# Design review: a minibinder against RecR

The target is recombination protein RecR from Alphaproteobacteria, and the binder is a 77-residue miniprotein.

Target sequence: MGGPELEQLIALLARLPGLGPRSARRAALRLLQQPETRLLPLAAAMQNAARAVKTCRVCGNLDSADPCSVCTDPSRENGLICVVESVGDLWAMDRAGIYRGLYHVLGGVLSALAGTGPDALNWPALMRRIESSRPSATPVTEVILALGATVDGATTAHWLAEQLRPMGVSVTRLAQGIPIGGALDVLDDGTLAAAMRARRSA

Starting binder sequence: MTARERARARAEAALQPVADRRDAELELRDLNALELRGRRVYVGTYTLRHRRTGREAFAQAVVNGERVVPLEYDRPR

Computed backbone of the complex, before any changes:
């Protein structure tokens, strides 16, 4: 009902996380009933994001700048890199205000079930980043692994620590008080702060 | 003046009172040309930067011919 353009809009909205078919239909109808106050502003924002937002070539964050605003902030150059699974985890950790250094986004974790191997992870850029820092004023001395407390997160942390060990950096991992199966972006700021303070050698 | 230039001027005229109330500078980020039921409609997206604190919010103006709809948004957290 409503024709192919409306059906396509509903179908695409229904593919978004947290949005079922009934909610997607409700959203689509609201947008089309209020085109100047809702539909067109959203469409413009989507076009603007598609044009302006990039994956940071240094760390894998999403930002309008490349390198991103985190990577170019000199106050964050303290010899630490915090490795996270996703951009959402980066933003959650940074929003908490508990860590003031630089980040690196892996883009996933190792998973036999999902078929995710090392080739799908942004770890070669991390290694190049560590090497490139050696002649600088603030060489990387510690890599903090802020990966989830899941089997896949633990496997990835162990594997990555093995790749980093020959590079002469300290490798630490957040304390395991973070709930099993939880993404960092759903944890409160106090839980994240405690995990960062209690981090241990990986 | 081109239609795009007229749309920008209308958008800024509609948003200047918003910027003034917030004690902010108005800066164009994007001006999109879209179509609504066969008509060219422009959407201007602006940053509002508070003059003293530097805190940023955004605003938009939808320009459909001479009609302009200014839209204010609260800053996401």
């Amino acid at each position: 009902m409503g024709g192919p353009e409306l059906e396509q809009l509903i179908a695409l909205l229904a593919r978004l996380p947290g949005l079922g078919p009934r909610s997607a239909r409700r959203a689509a109808l609201r947008l089309l009933q209020q085109p100047e106050t809702r539909l067109l502003p959203l469409a413009a924002a989507m076009q603007n994001a598609a044009r302006a937002v990039k994956t940071c070539r240094v760390c894998g964050n999403l930002d309008s700048a490349d390198p991103c605003s985190v990577c170019t902030d000199p106050s964050r150059e303290n010899g630490l890199i915090c490795v996270v699974e996703s951009v959402g985890d980066l933003w959650a950790m940074d929003r908490a205000g508990i860590y003031r250094g630089l980040y690196h986004v892996l883009g996933g974790v190792l998973s036999a079930l999902a078929g995710t191997g090392p080739d799908a992870l942004n770890w070669p850029a991390l290694m190049r980043r560590i090497e490139s820092s050696r002649p600088s004023a603030t060489p990387v001395t510690e890599v903090i692994l802020a990966l989830g407390a899941t089997v896949d997160g633990a496997t990835t942390a162990h594997w990555l620590a093995e790749q980093l060990r020959p590079m002469g950096v300290s490798v630490t991992r957040l304390a395991q008080g973070i709930p099993i199966g939880g993404a960092l972006d759903v944890l409160d700021d106090g839980t994240l702060a405690a995990a960062m303070r209690a981090r241990r050698s990986a | 003046m081109t239609a795009r230039e007229r749309a920008r001027a209308r958008a800024e005229a509609a948003l200047q009172p918003v910027a003034d109330r917030r004690d902010a500078e108005l800066e164009l980020r994007d001006l999109n040309a879209l179509e609504l039921r066969g008509r060219r409609v422009y959407v201007g997206t602006y940053t509002l930067r508070h003059r003293r604190t530097g805190r940023e919010a955004f605003a938009q103006a939808v320009v459909n011919g001479e009609r302009v709809v200014p839209l204010e948004y609260d800053r996401p957290r």

The site is a helical stretch of the target. P35, L40, P41, A43 and A44 make a nonpolar patch, with E36 and T37 toward one end and Q47, N48 and R51 toward the other.

The starting binder covers this patch with a sheet. Its first strand supplies D30, N32, L34 and L36, the second V41 and V43, the third Q60, V62 and N64, and the fourth R67 and L71. All structures here, and all gains, losses and ties in binding, are computed estimates rather than measurements. Each variant is built on the running best and compared with it, beginning with the starting design.

## The middle of the sheet

The first variant combines V43I and Q60L. Binder V43 rests against target L40 and A44, while binder Q60 lies on target P41 and hydrogen-bonds to its backbone. For this pair, the predicted binding verdict is strongly unfavorable. The model finds no reliable placement for the binder, so there are no new contacts to read. Extra bulk at 43 or a branched, nonpolar side chain at 60 could each disturb the fit, and this variant cannot separate them.

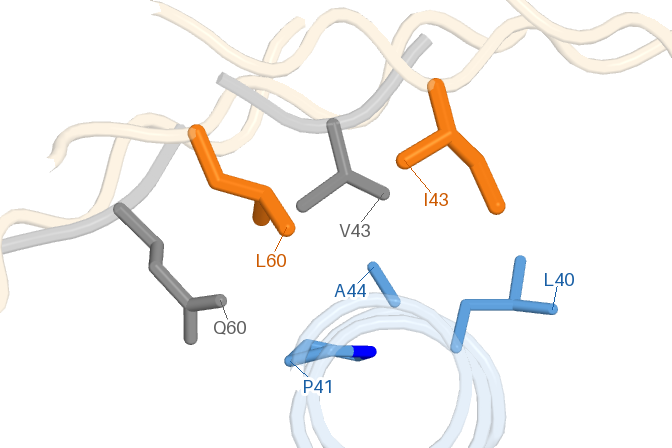
V43I and Q60L beside target L40, P41 and A44, with old side chains in gray, new ones in orange and target residues in blue. Each close-up shows one of several predicted models, with close polar atoms joined by dashes; the text goes by what most predictions agree on, which may be fewer bonds.

V43W comes with N64R, changing both the valine over target L40 and A44 and the asparagine that hydrogen-bonds to target E36. After these substitutions, the binder is predicted to bind far more loosely. Its position on the target becomes uncertain. Tryptophan may be too large for the space valine occupies, though arginine could also fit poorly despite having a charge that complements E36.

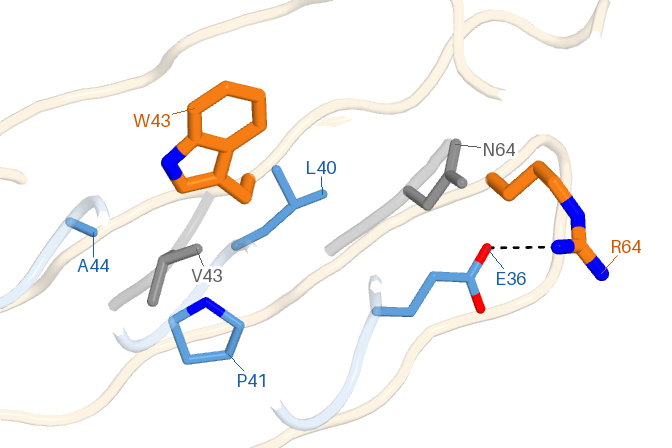
V43W and N64R with target E36, L40, P41 and A44.

## The first two strands and their connecting loop

L34R puts a charged side chain in place of a binder leucine that contacts target L40 and A44. The L34R variant loses predicted affinity. The arginine hydrogen-bonds to target Q47 but gives up the leucine's packing, and binder N32 loses its contact with A44 and its own bond to Q47. The likely lesson is that a new polar contact does not repay uncovering the nonpolar patch and unsettling a neighbor.

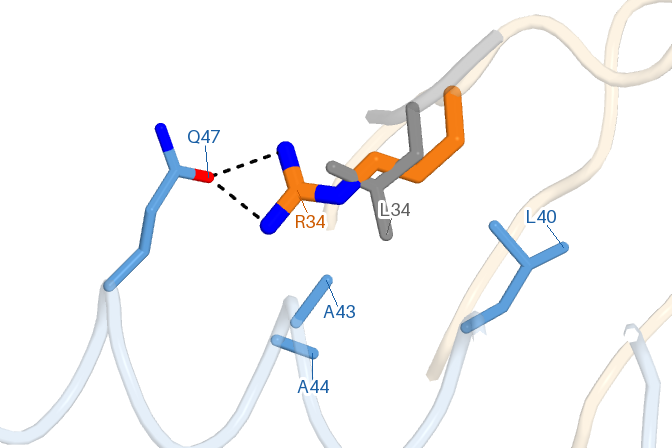
L34R with target L40, A43, A44 and Q47.

R37W alters a binder loop residue that only grazes target L32 and P35. With R37W, the design is expected to be a poorer binder than the running best. The tryptophan does settle against P35, so the contacts do not explain the loss. A flexible, charged residue may simply suit this peripheral position better.

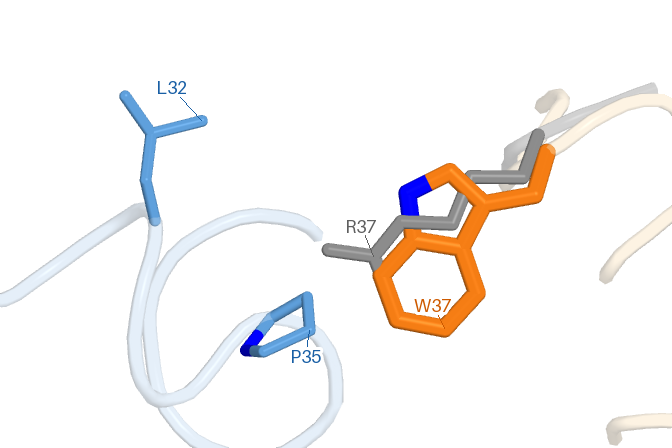
R37W near target L32 and P35.

E35I and V41F change two binder residues near target L40, which E35 brushes and V41 sits against. The binder carrying both roughly matches the running best in modelled binding, and neither is kept. I35 makes no lasting target contact. F41 reaches target E36 as well as L40, but binder V62 and N64 lose their contacts with E36, so gains and losses may cancel.

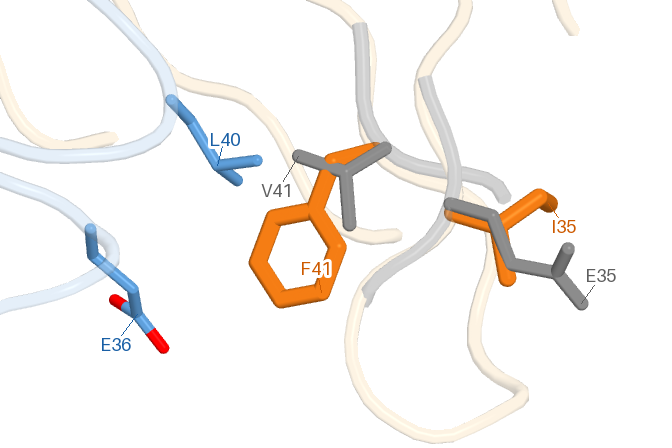
V41F and E35I with target E36 and L40.

## Polar side chains around the nonpolar patch

Q60L alone replaces the binder glutamine that covers target P41 and bonds to its backbone. Here the computed verdict on binding is strongly unfavorable. No dependable bound structure emerges, which shows that this substitution can do great harm without V43I. Leucine's side chain cannot donate a hydrogen bond, and its branched shape may also fit badly where the slimmer glutamine lies.

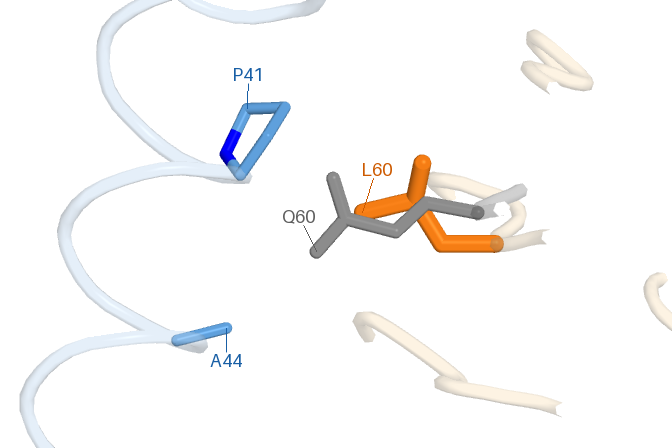
Q60L with target P41 and A44.

N32I is paired with R37V. Binder N32 touches target A44 and hydrogen-bonds to Q47 and N48, while binder R37 lightly meets target L32 and P35. After both changes, the binder is expected to hold the target much more weakly. I32 lies against A44 and Q47 without the hydrogen bonds, V37 has no stable contact, and binder V69 picks up a contact with target E36. Losing the asparagine's bonds to the target's amides is a plausible cause, but the loop substitution may share the blame.

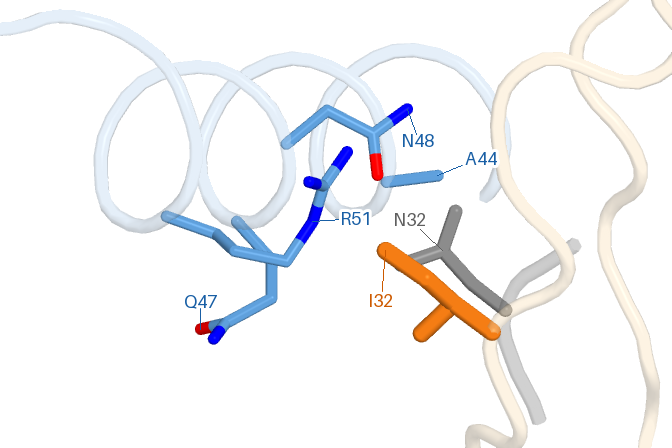
N32I with target A44, Q47, N48 and R51.

## The binder's helix and the face of the sheet

L15A shortens a residue in the binder's helix that has no persistent contact with the target. The L15A variant gains predicted affinity and becomes the running best. Alanine makes no steady contact either, so the interface offers no direct explanation. An effect on how the helix sits against the binder's own sheet is possible.

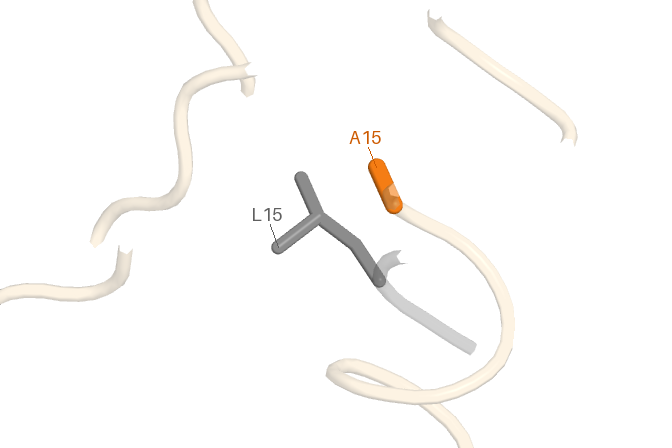
L15A in the binder, with no target residue near enough to draw.

On the design carrying A15, R37W is combined with V43Q. Binder R37 skims target L32 and P35, and binder V43 presses on target L40 and A44. The pair gives what is predicted to be a far poorer binder than the running best. The complex cannot be modelled with confidence. R37W is already unfavorable alone in the starting design, and a polar glutamine over the nonpolar patch probably adds to the cost.

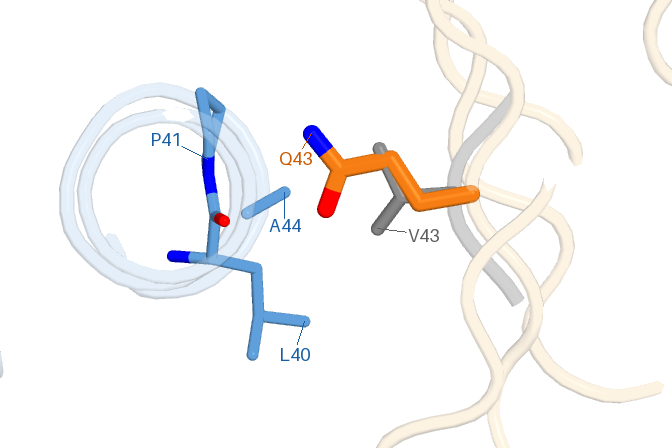
V43Q with target L40, P41 and A44.

Q60V and V69N replace the binder glutamine bonded to the backbone of target P41 and a valine that, in this running best, leans on target E36. This binder falls far short of the running best in computed binding. It adopts no trustworthy pose. Valine at 60 is short, branched and unable to make the side-chain hydrogen bond, while asparagine makes position 69 polar, and either change could matter.

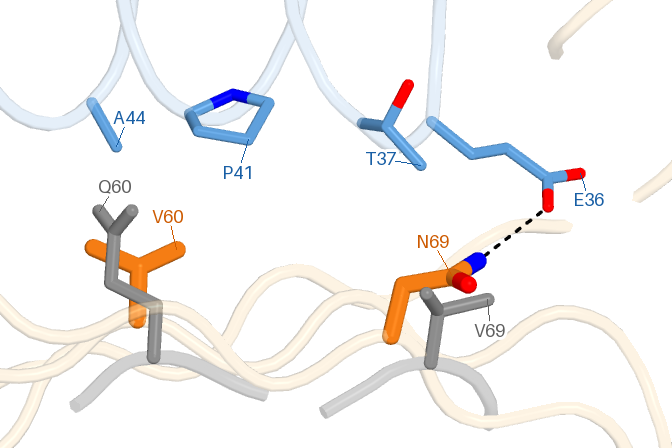
Q60V and V69N with target E36, T37, P41 and A44.

Q16R and L34F change a binder helix residue with no regular target contact and the leucine over target L40 and A44. Looking at the two together, the predicted binding verdict is favorable, and both join L15A in the running best. R16 forms no steady contact, whereas F34 retains L40 and A44 and extends to target A43 and Q47. The small alanines plausibly leave room for a flat ring to cover more of the helix. That would also fit the loss with L34R, although the effect of L34F is not isolated from that of Q16R.

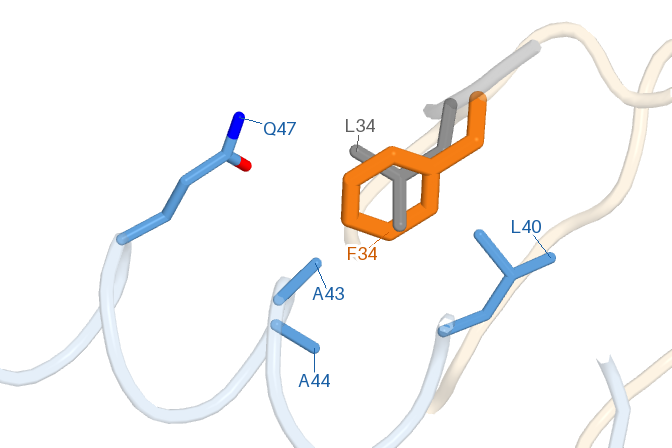
L34F with target L40, A43, A44 and Q47.

## Around the target's prolines

Q60M comes with V69I. Binder Q60 still packs and hydrogen-bonds at target P41, and binder V69 now only brushes target E36 and T37. After these substitutions, the binder is predicted to bind about as before, and the running best stays unchanged. M60 keeps the P41 packing without the hydrogen bond, I69 sits more firmly on E36 and T37, and binder V62 loses touch with P41. The bond is therefore dispensable in this setting, perhaps because unbranched methionine resembles glutamine in shape, or because I69 compensates.

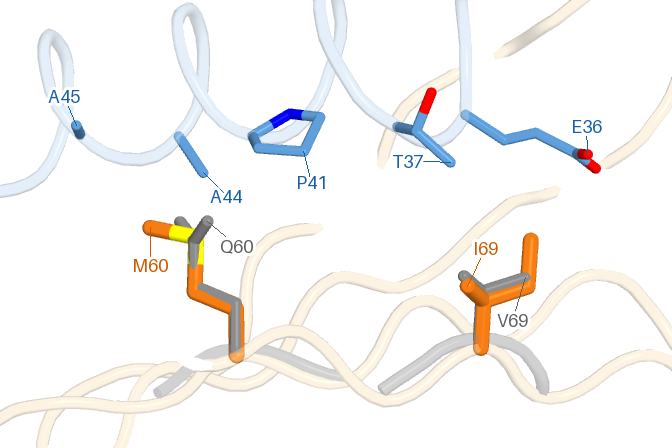
Q60M and V69I with target E36, T37, P41, A44 and A45.

R37P replaces the binder's loop arginine, which in the current running best hydrogen-bonds to the backbone of target L32. The R37P variant suffers a large loss of predicted affinity. Proline holds no steady contact, binder L36 comes away from target P35 and L40, and binder V62 comes away from target P41. A new salt bridge between binder R39 and target E36 does not make up for this. Proline's restricted backbone probably reshapes the loop and shifts the packing beside it.

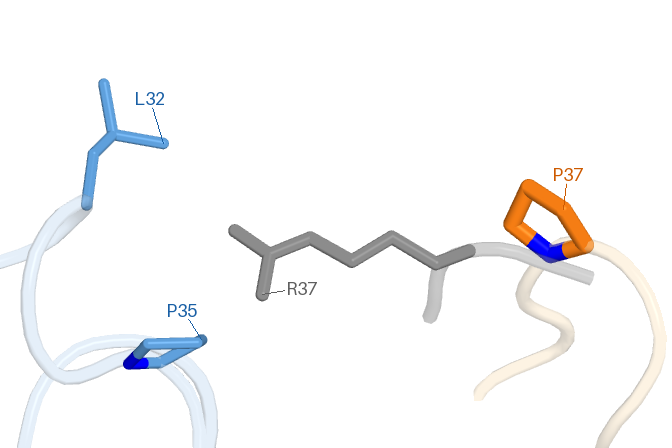
R37P near target L32 and P35.

Q60F introduces an aromatic ring where the binder's glutamine rests on target P41 and bonds to its backbone. The result is predicted to be a poorer binder than the running best. Phenylalanine still contacts P41, but the hydrogen bond is gone. Packing from a bulky, rigid ring apparently does not replace glutamine's combination of flexibility and polarity.

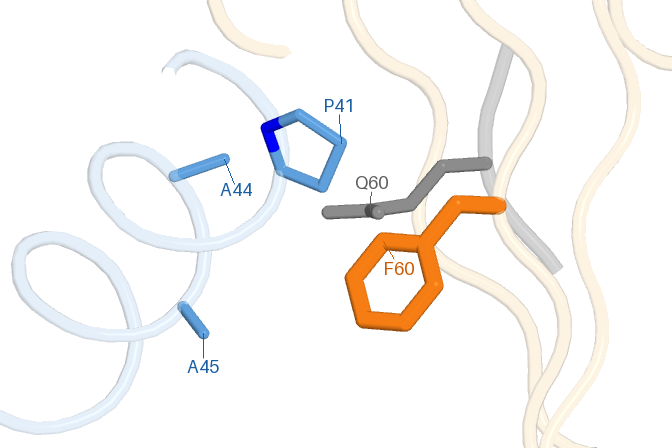
Q60F with target P41, A44 and A45.

## The flanks of the site and the binder's helix

R29F is combined with V69G. Binder R29 makes a backbone hydrogen bond with target R51, and binder V69 has only slight contact with target E36 and T37. The binder carrying both greatly underperforms the running best in predicted binding. Its pose is too uncertain to assign contacts. Glycine may loosen the fourth strand, and phenylalanine may be poorly suited to the polar end of the site, but neither is tested alone.

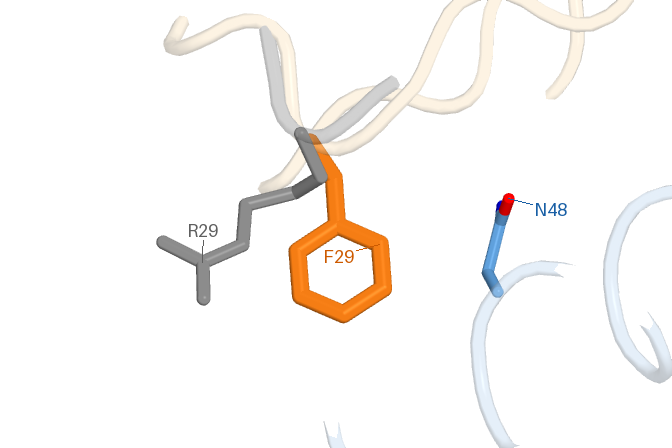
R29F near target N48, with the variant laid onto the earlier design's pose.

A3P and R10L both fall in the binder's helix, at positions with no sustained target contact. For these substitutions, the computed binding verdict is neutral, and they are not carried forward. Neither new residue engages the target steadily, which is consistent with the lack of change.

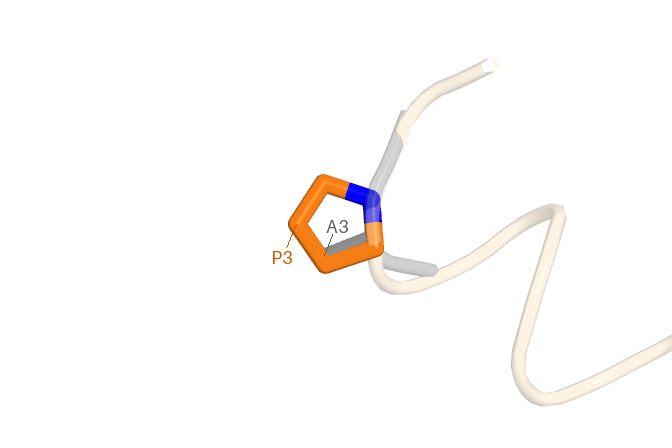
A3P in the binder, with no target residue close enough to show.

R29K and V62K place lysines at the binder position with the backbone bond to target R51 and at the valine lying against target E36 and P41. After the pair, the binder is expected to bind far more loosely. The model cannot settle on a bound arrangement. R29K preserves the charge, so suspicion falls more on V62K, which could bury a long, charged side chain beside P41 even with E36 nearby. The two effects remain unseparated.

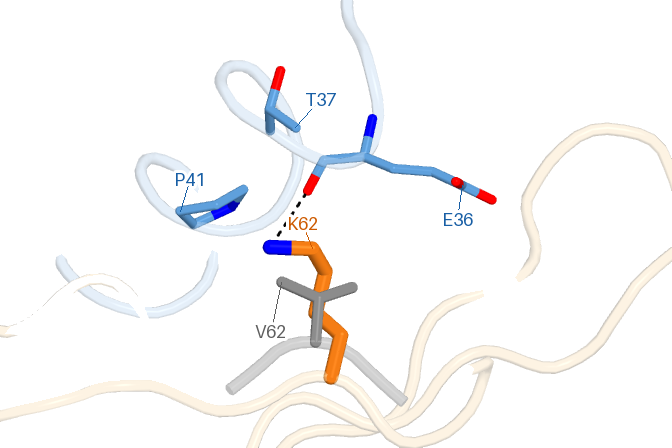
V62K with target E36, T37 and P41.

## The interface as a whole

The best design overall carries L15A, Q16R and L34F. It is predicted to bind far better than the starting design, and its interface is modelled with confidence.

Final binder sequence: MTARERARARAEAAARPVADRRDAELELRDLNAFELRGRRVYVGTYTLRHRRTGREAFAQAVVNGERVVPLEYDRPR

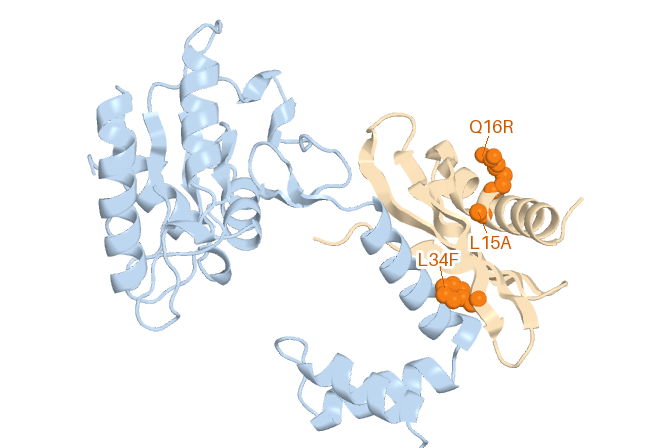
The final complex, with the target in pale blue, the binder in pale orange and the side chains that differ from the start as orange spheres.

The predictions favor a nonpolar sheet face over target P35, L40, P41 and A44, supplied by binder F34, L36, V41, V43, V62 and L71. Position 34 accommodates an aromatic ring and fares worse with arginine. Valine is the safest choice at 43 and 62: every replacement there accompanies a large predicted loss, though always alongside another substitution.

Around that center, the favored design keeps polar partners for the target's polar groups. Binder D30 forms a salt bridge with target R51, binder R29 adds a backbone bond there, and binder N32 hydrogen-bonds to target Q47 and N48, with binder T45 also reaching N48. At the other end, binder N64 and R67 engage target E36, and binder R37 bonds to the backbone of target L32. Binder position 60 appears to want a slim, flexible side chain over target P41, with glutamine the best supported and methionine on par when paired with V69I.

The predictions argue against charged or polar replacements in the nonpolar center, leucine or phenylalanine at binder position 60, and proline or tryptophan at binder position 37. They also favor alanine at binder position 15, a reminder that a residue without steady target contact can still affect modelled binding.